# A minibinder for a nitroreductase domain-containing protein

The target is a nitroreductase domain-containing protein.

Target sequence: MDLKELVINSRSYRRFDESYLVGGEILHHLVQLAQYSPTGNNIQPLKFWLSNTPEMNQKIFQHLGWAGSLKDWDGPEEGERPAAYIIILGDTDIQLNFAVDHGIAAQSMKLGATEKGLGSCMIASVQREALHQSLGIPKRYRILLVLALGKPVETVVTEPIGADGSAKYYRDSEAVHHVPKRSLNELIVHDV

Starting binder sequence: MTEKERAEEAFRAVAAENQAALKEAKENKDEEAYRLYKRLYGVLVELRDIIGVDDVVDIFKEFV

The two are predicted to dock like this:
Amino acid sequence: MDLKELVINSRSYRRFDESYLVGGEILHHLVQLAQYSPTGNNIQPLKFWLSNTPEMNQKIFQHLGWAGSLKDWDGPEEGERPAAYIIILGDTDIQLNFAVDHGIAAQSMKLGATEKGLGSCMIASVQREALHQSLGIPKRYRILLVLALGKPVETVVTEPIGADGSAKYYRDSEAVHHVPKRSLNELIVHDV
Amino acid sequence: MTEKERAEEAFRAVAAENQAALKEAKENKDEEAYRLYKRLYGVLVELRDIIGVDDVVDIFKEFV
Repeated sequence: MDLKELVINSRSYRRFDESYLVGGEILHHLVQLAQYSPTGNNIQPLKFWLSNTPEMNQKIFQHLGWAGSLKDWDGPEEGERPAAYIIILGDTDIQLNFAVDHGIAAQSMKLGATEKGLGSCMIASVQREALHQSLGIPKRYRILLVLALGKPVETVVTEPIGADGSAKYYRDSEAVHHVPKRSLNELIVHDV
Repeated sequence: MTEKERAEEAFRAVAAENQAALKEAKENKDEEAYRLYKRLYGVLVELRDIIGVDDVVDIFKEFV
């Protein structure tokens, strides 16, 4: 699978086969991809909390918000929840400003998950204080982003933005998740 | 005023000085300003333990 195919296939998947186990070796591999991703001034202020057990997964899941554009959906039902999580932490003993570092790391790990036949979703809507306390995360770490992982059980497709001009994602009557994409020409403000 | 509120006021004052020292250190390659930046960062970390990590990260955005 070439890089373009990886990027195209690396959709935000929000429904998974929860019984499909995600091993620790895969999670370590994903963190290694983040390890070799750039950070501002090479400061490397990110730390990672891994989860692939039902008990810890449940503690994480209950503090996450899901898909704000899907008003009638509060997240995956039991059995379709992620089988693993990577919590991306900012180490405030090192730095208080994380800029875009966690976005870069998350994308590297997301592409790596897709390459391994998994799906993932980056979740920024997190009840940080409650999750922090629930897991006993040391006080030095700020929860920056949660990467949910598993074997996807939904179809997600991209499509051109329609006549209404809306970029809002939606699900159709067959439960296919649609992601409208702006045209390449629109994205290029100044061409060569 | 609560201990947290007093710590937040102190945090803002120290954060302003910390970022000013960093700017001076970078612009003039000033080793003394860099040492001040590092010392003040240690004070921010101590105040973090009183205030809470989420609040200090959010407050610090005001100064970057």

All structures and effects described here are computed predictions, unverified by measurement.

## The target's loops and the binder's second and third helices

The first variant changes the binder's Leu44 to Tyr and Val57 to Leu, and its predicted binding is far weaker than that of the starting design, the initial template. In the template, helix 2's Leu44 rests against the target's Leu96, and helix 3's Val57 against the target's Phe98 and Arg142. The variant finds no reliable binding arrangement, perhaps because larger side chains crowd these sites.

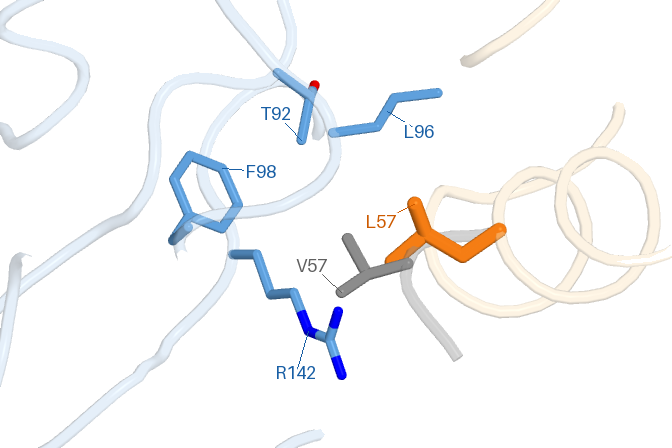
Val57 to Leu beside the target's Leu96, Phe98 and Arg142, with the old side chain gray, the new one orange and target residues blue. Only one of the repeated predictions is pictured each time, with dashes for its possible hydrogen bonds; the discussion ignores those that don't recur across predictions.

Modeled next are Asp30 to Ser and Tyr41 to His, which appear to enhance binding. Loop position 30 has no lasting target contact either way. On helix 2, Tyr41 hydrogen-bonds to the target's backbone at Thr92, Gln95 and Leu96, whereas His41 bonds at Thr92 and Asp93 and still touches Gln95 and Leu96. The smaller polar ring may suit this loop better, though the edits are not tested separately. This variant becomes the template.

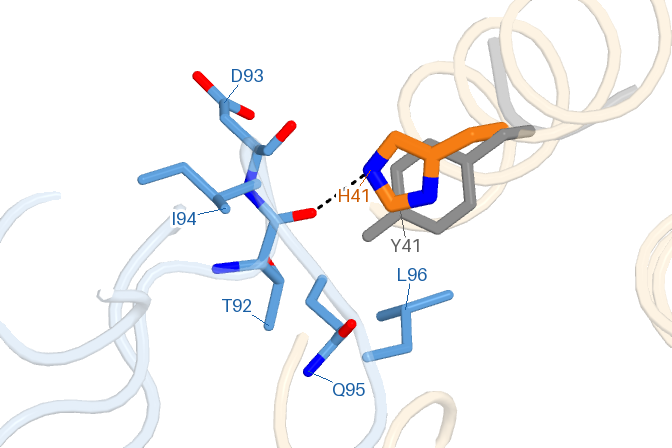
Tyr41 to His beside the target's loop from Thr92 to Leu96.

Relative to the template, Arg48 to Pro with Asp54 to Pro is predicted to make a much poorer binder. Helix 2's Arg48 hydrogen-bonds to the target's Thr92, forms a salt bridge with its Asp93 and touches its Arg140. Helix 3's Asp54 touches the target's Arg128 and holds its Arg142 through a salt bridge and a backbone hydrogen bond. Prolines remove both charges and can distort helices, which may explain why no dependable complex emerges.

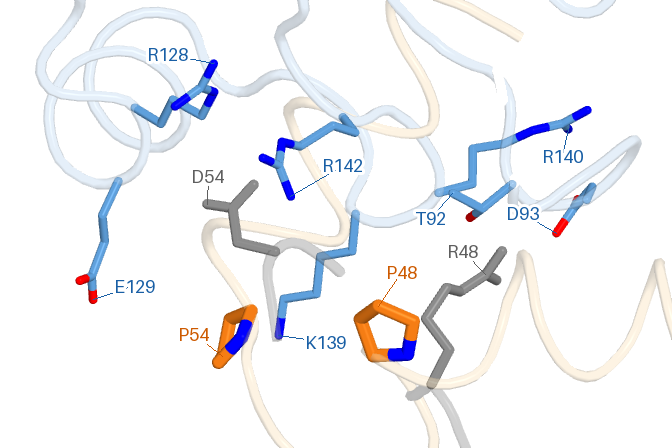
Arg48 to Pro and Asp54 to Pro, overlaid on the template's pose, near the target's Asp93, Arg128 and Arg142.

Leu44 to Phe with Asp54 to Glu makes the modeled interaction weaker. Phe44 still meets the target's Leu96, and Glu54 keeps the aspartate's contacts. However, the binder's His41 loses touch with the target's Leu96, suggesting that added bulk disturbs the neighboring fit.

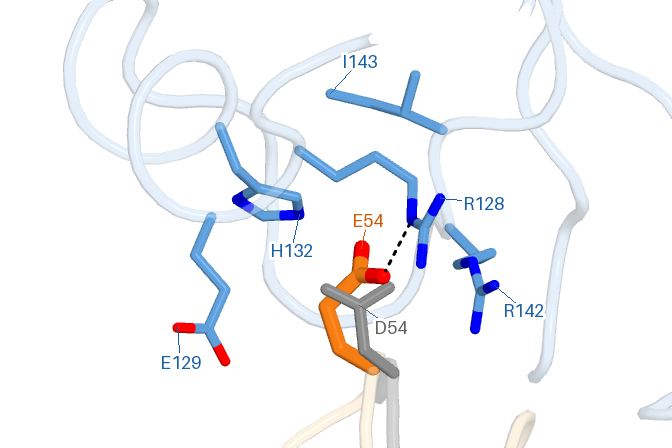
Asp54 to Glu beside the target's Arg128 and Arg142.

For Leu44 to Trp with Val45 to Lys, the prediction is that binding deteriorates sharply. Trp44 keeps the contact with the target's Leu96 and adds a hydrogen bond to its Thr92 backbone, while Lys45 lies against its Asp93, which valine only grazed. Other contacts form too, but the binder's His41 trades its bond to the target's Thr92 for one to Ile94 and leaves Leu96. The additions apparently fail to offset this rearrangement.

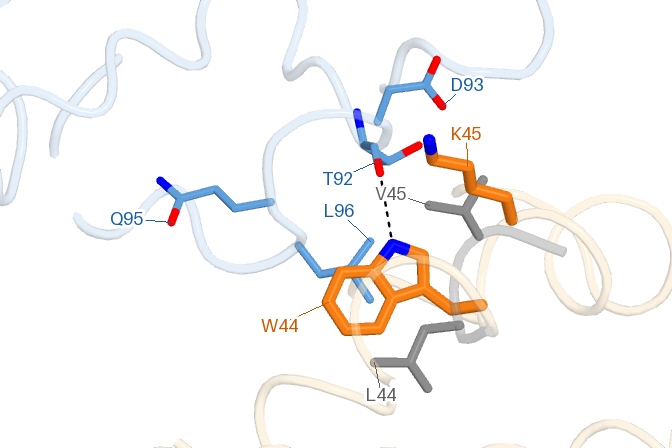
Leu44 to Trp and Val45 to Lys near the target's Thr92, Asp93 and Leu96.

## The target's Asn97, Phe98 and Arg142

The variant with Phe60 to Tyr and Lys61 to Tyr, both on helix 3, is predicted to bind more strongly than the template. Tyr60 preserves the packing against the target's Leu96 and Asn97. Lys61 places a positive charge near the target's Arg142, whereas neutral Tyr61 lies against its Asn97 and hydrogen-bonds to its Phe98 backbone. Exchanging repulsion for a bond plausibly helps, and both edits enter the template.

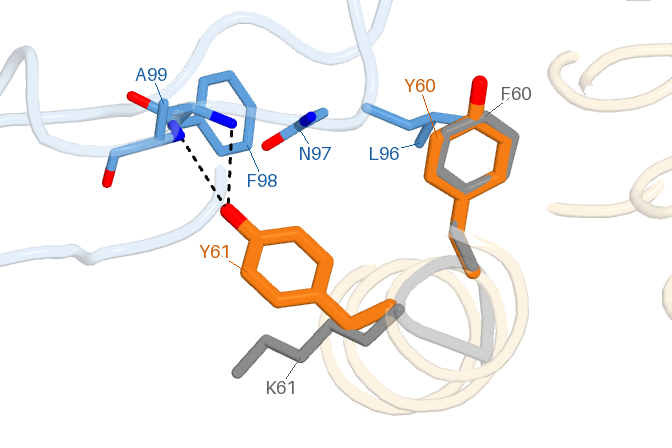
Phe60 to Tyr and Lys61 to Tyr beside the target's Leu96, Asn97 and Phe98.

Val14 to Ile with Val53 to Pro appears to impair modeled binding severely. Position 14, on helix 1, makes no persistent target contact in either form. Helix 3's Val53 nestles against the target's Thr92, Tyr141 and Arg142, and proline keeps the last two but exchanges Thr92 for Lys139. This modest shift does not readily explain so large a loss.

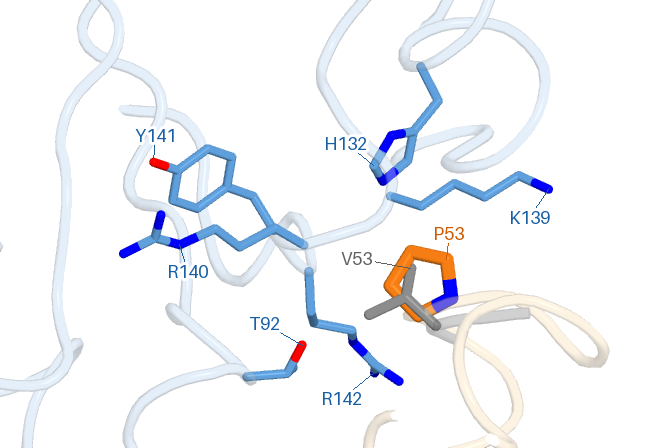
Val53 to Pro among the target's Thr92, Lys139, Tyr141 and Arg142.

Tyr60 to Phe with Tyr61 to Leu yields a poorer predicted binder than the template. Phe60 touches the same target residues as tyrosine. Leu61 still reaches the target's Asn97 but cannot make the side-chain hydrogen bond to its Phe98 backbone, which suggests that Tyr61 does more than remove a charge.

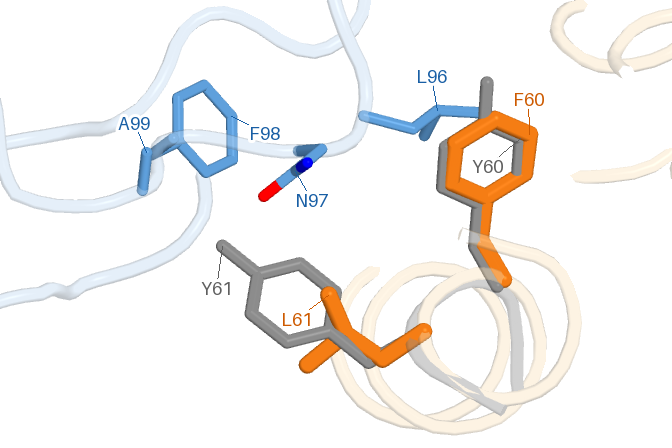
Tyr60 to Phe and Tyr61 to Leu beside the target's Leu96, Asn97 and Phe98.

## The target's Thr92, Asp93 and Leu96

Leu44 to Glu with Arg48 to Lys makes the computed interaction far weaker, and no trustworthy pose results. Glutamate would put a charge against the target's nonpolar Leu96, while lysine offers the target's Thr92 and Asp93 fewer hydrogen-bonding options than arginine. Either could contribute.

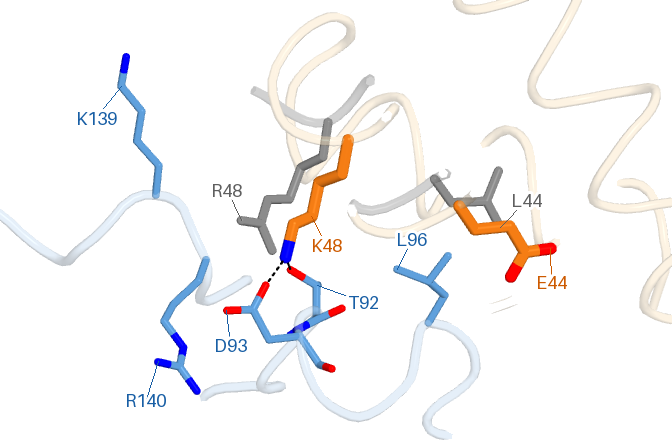
Leu44 to Glu and Arg48 to Lys near the target's Thr92, Asp93 and Leu96.

With Tyr37 to Lys and Arg48 to Lys, predicted binding falls steeply. The model cannot place this binder with certainty. Helix 2's Tyr37 only brushes the target's Gln95, so the loss of Arg48 is the likelier, though unproven, cause.

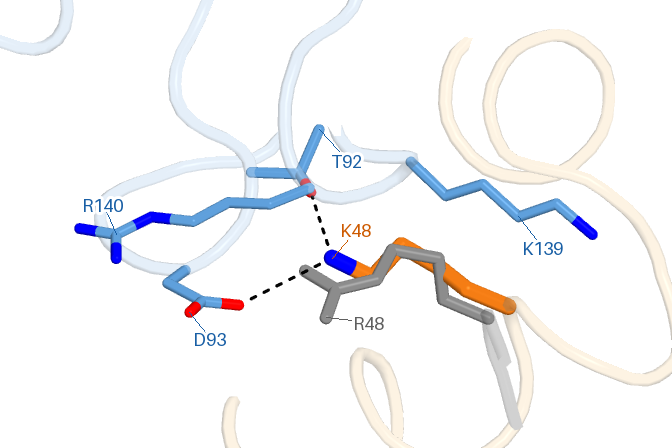
Arg48 to Lys near the target's Thr92, Asp93 and Arg140.

The variant with His41 to Ser and Val64 to Glu is expected to bind far more weakly than the template, and it has no well-defined bound position. Serine is probably too short to reproduce histidine's bonds to the target's Thr92 and Asp93 backbone. Glutamate also replaces the terminal nonpolar side chain that leans on the target's Asn97.

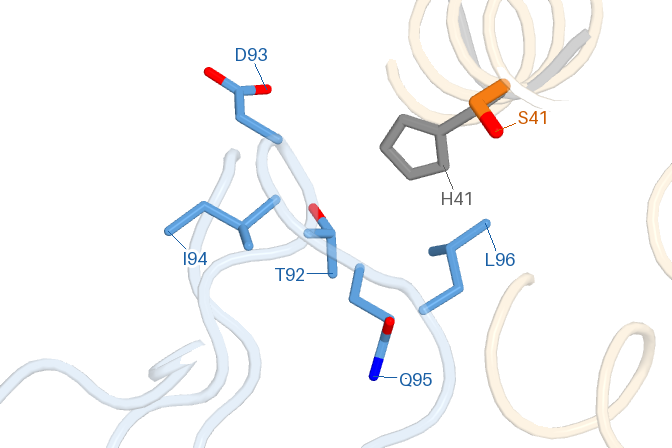
His41 to Ser, overlaid on the template's pose, beside the target's Thr92 to Leu96.

Modeling Leu44 to Gln with Arg48 to Lys indicates greatly impaired binding. Gln44 still touches the target's Leu96. Lys48 retains the hydrogen bond to the target's Thr92 and the salt bridge to its Asp93, but misses its Arg140, and the binder's Val45 now meets that same Asp93. Since most contacts survive, their quality may be at issue, such as a polar amide covering a leucine.

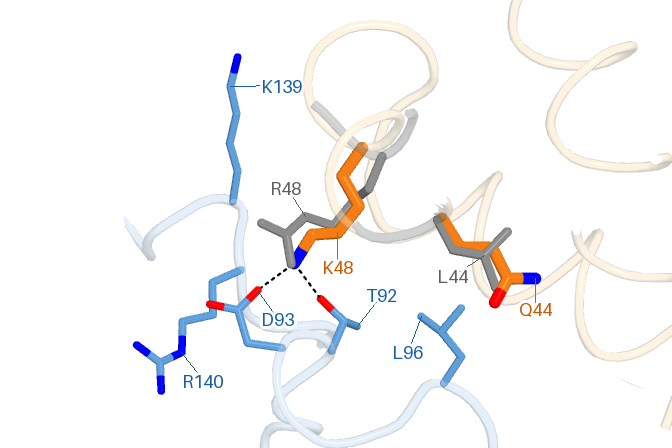
Leu44 to Gln and Arg48 to Lys near the target's Asp93, Leu96 and Arg140.

His41 to Tyr with Val53 to Asp is predicted to make a far poorer binder, for which no convincing complex forms. Tyr41 gives up histidine's bonding pattern but is accommodated in the starting design. Suspicion therefore falls more on Asp53, which would bury a charge where valine meets the target's Thr92 and Tyr141.

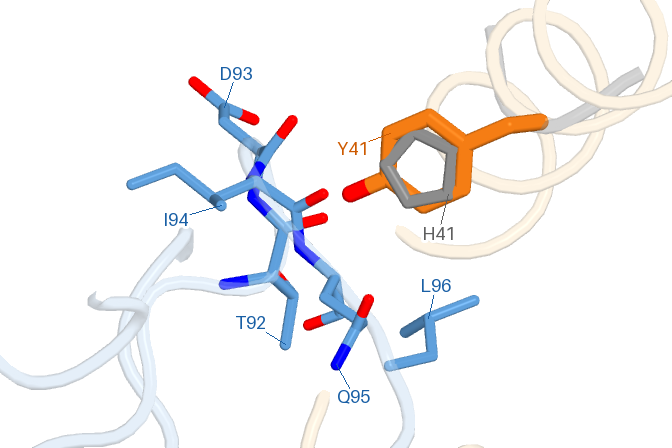
His41 to Tyr, overlaid on the template's pose, beside the target's Thr92 to Leu96.

Val45 to Ala with Arg48 to Glu makes the predicted interaction much weaker, leaving the binder's placement unresolved. Val45 only skims the target's Thr92 and Asp93. The charge reversal seems more consequential, because it would turn the salt bridge with that aspartate into repulsion.

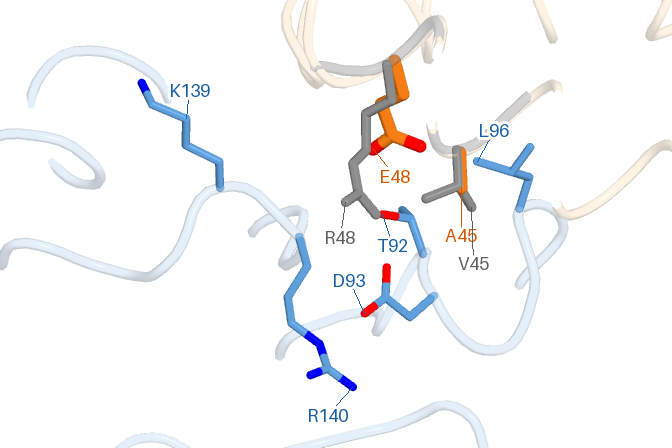
Val45 to Ala and Arg48 to Glu, overlaid on the template's pose, near the target's Thr92 and Asp93.

## The binder's C-terminal region

For Val56 to Ala with Val64 to Ile, the model indicates that binding improves. Alanine gives up valine's marginal contact from helix 3 to the target's Leu96, and Ile64 keeps the contact with the target's Asn97. The longer side chain may cover that residue better, but the contacts alone do not explain the gain. Both edits are kept.

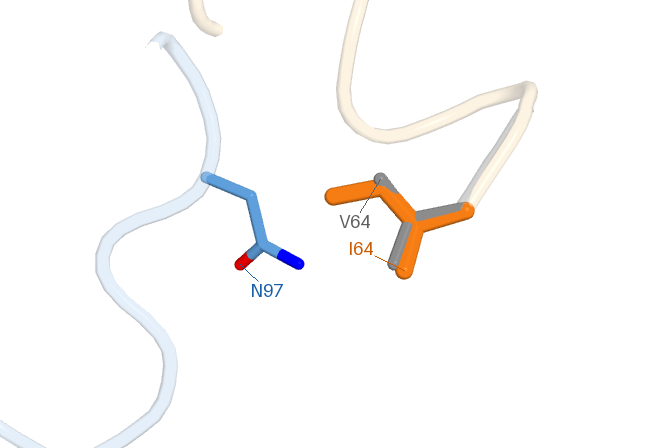
Val64 to Ile beside the target's Asn97.

## The whole interface

The best design carries Ser30, His41, Ala56, Tyr60, Tyr61 and Ile64. It is predicted to bind far better than the starting design, with a confidently modeled interface.

Final binder sequence: MTEKERAEEAFRAVAAENQAALKEAKENKSEEAYRLYKRLHGVLVELRDIIGVDDAVDIYYEFI

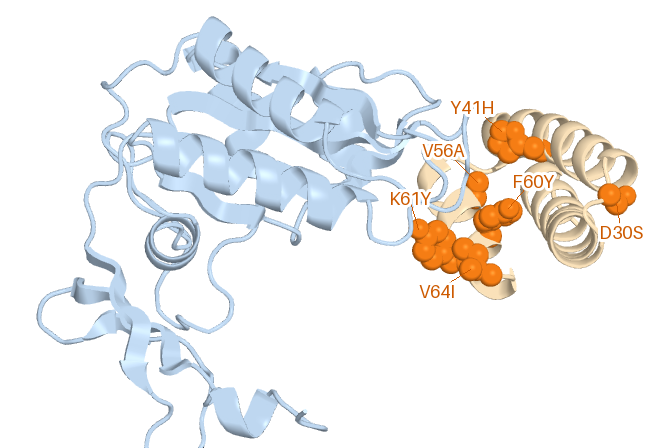
The final complex, with the target pale blue, the binder pale orange and side chains that differ from the start as orange spheres.

Because the edits come in pairs, individual preferences remain inferences. Along the target's Thr92 to Leu96, the predictions favor a binder with histidine at 41 to bond to the backbone, leucine at 44 to cover Leu96, and arginine at 48 to pair with Asp93. Around the target's Arg142, they favor compact valines at binder positions 53 and 57 and aspartates at 54 and 58 for salt bridges. Near the target's Asn97 and Phe98, they favor an aromatic ring at binder position 60, a hydrogen-bonding tyrosine at 61 and a nonpolar residue at 64.

The predictions argue against aromatic or polar replacements for the binder's Leu44, replacing its Arg48 even with lysine, proline or aspartate at 53, proline at 54, and a positive charge at 61 beside the target's Arg142.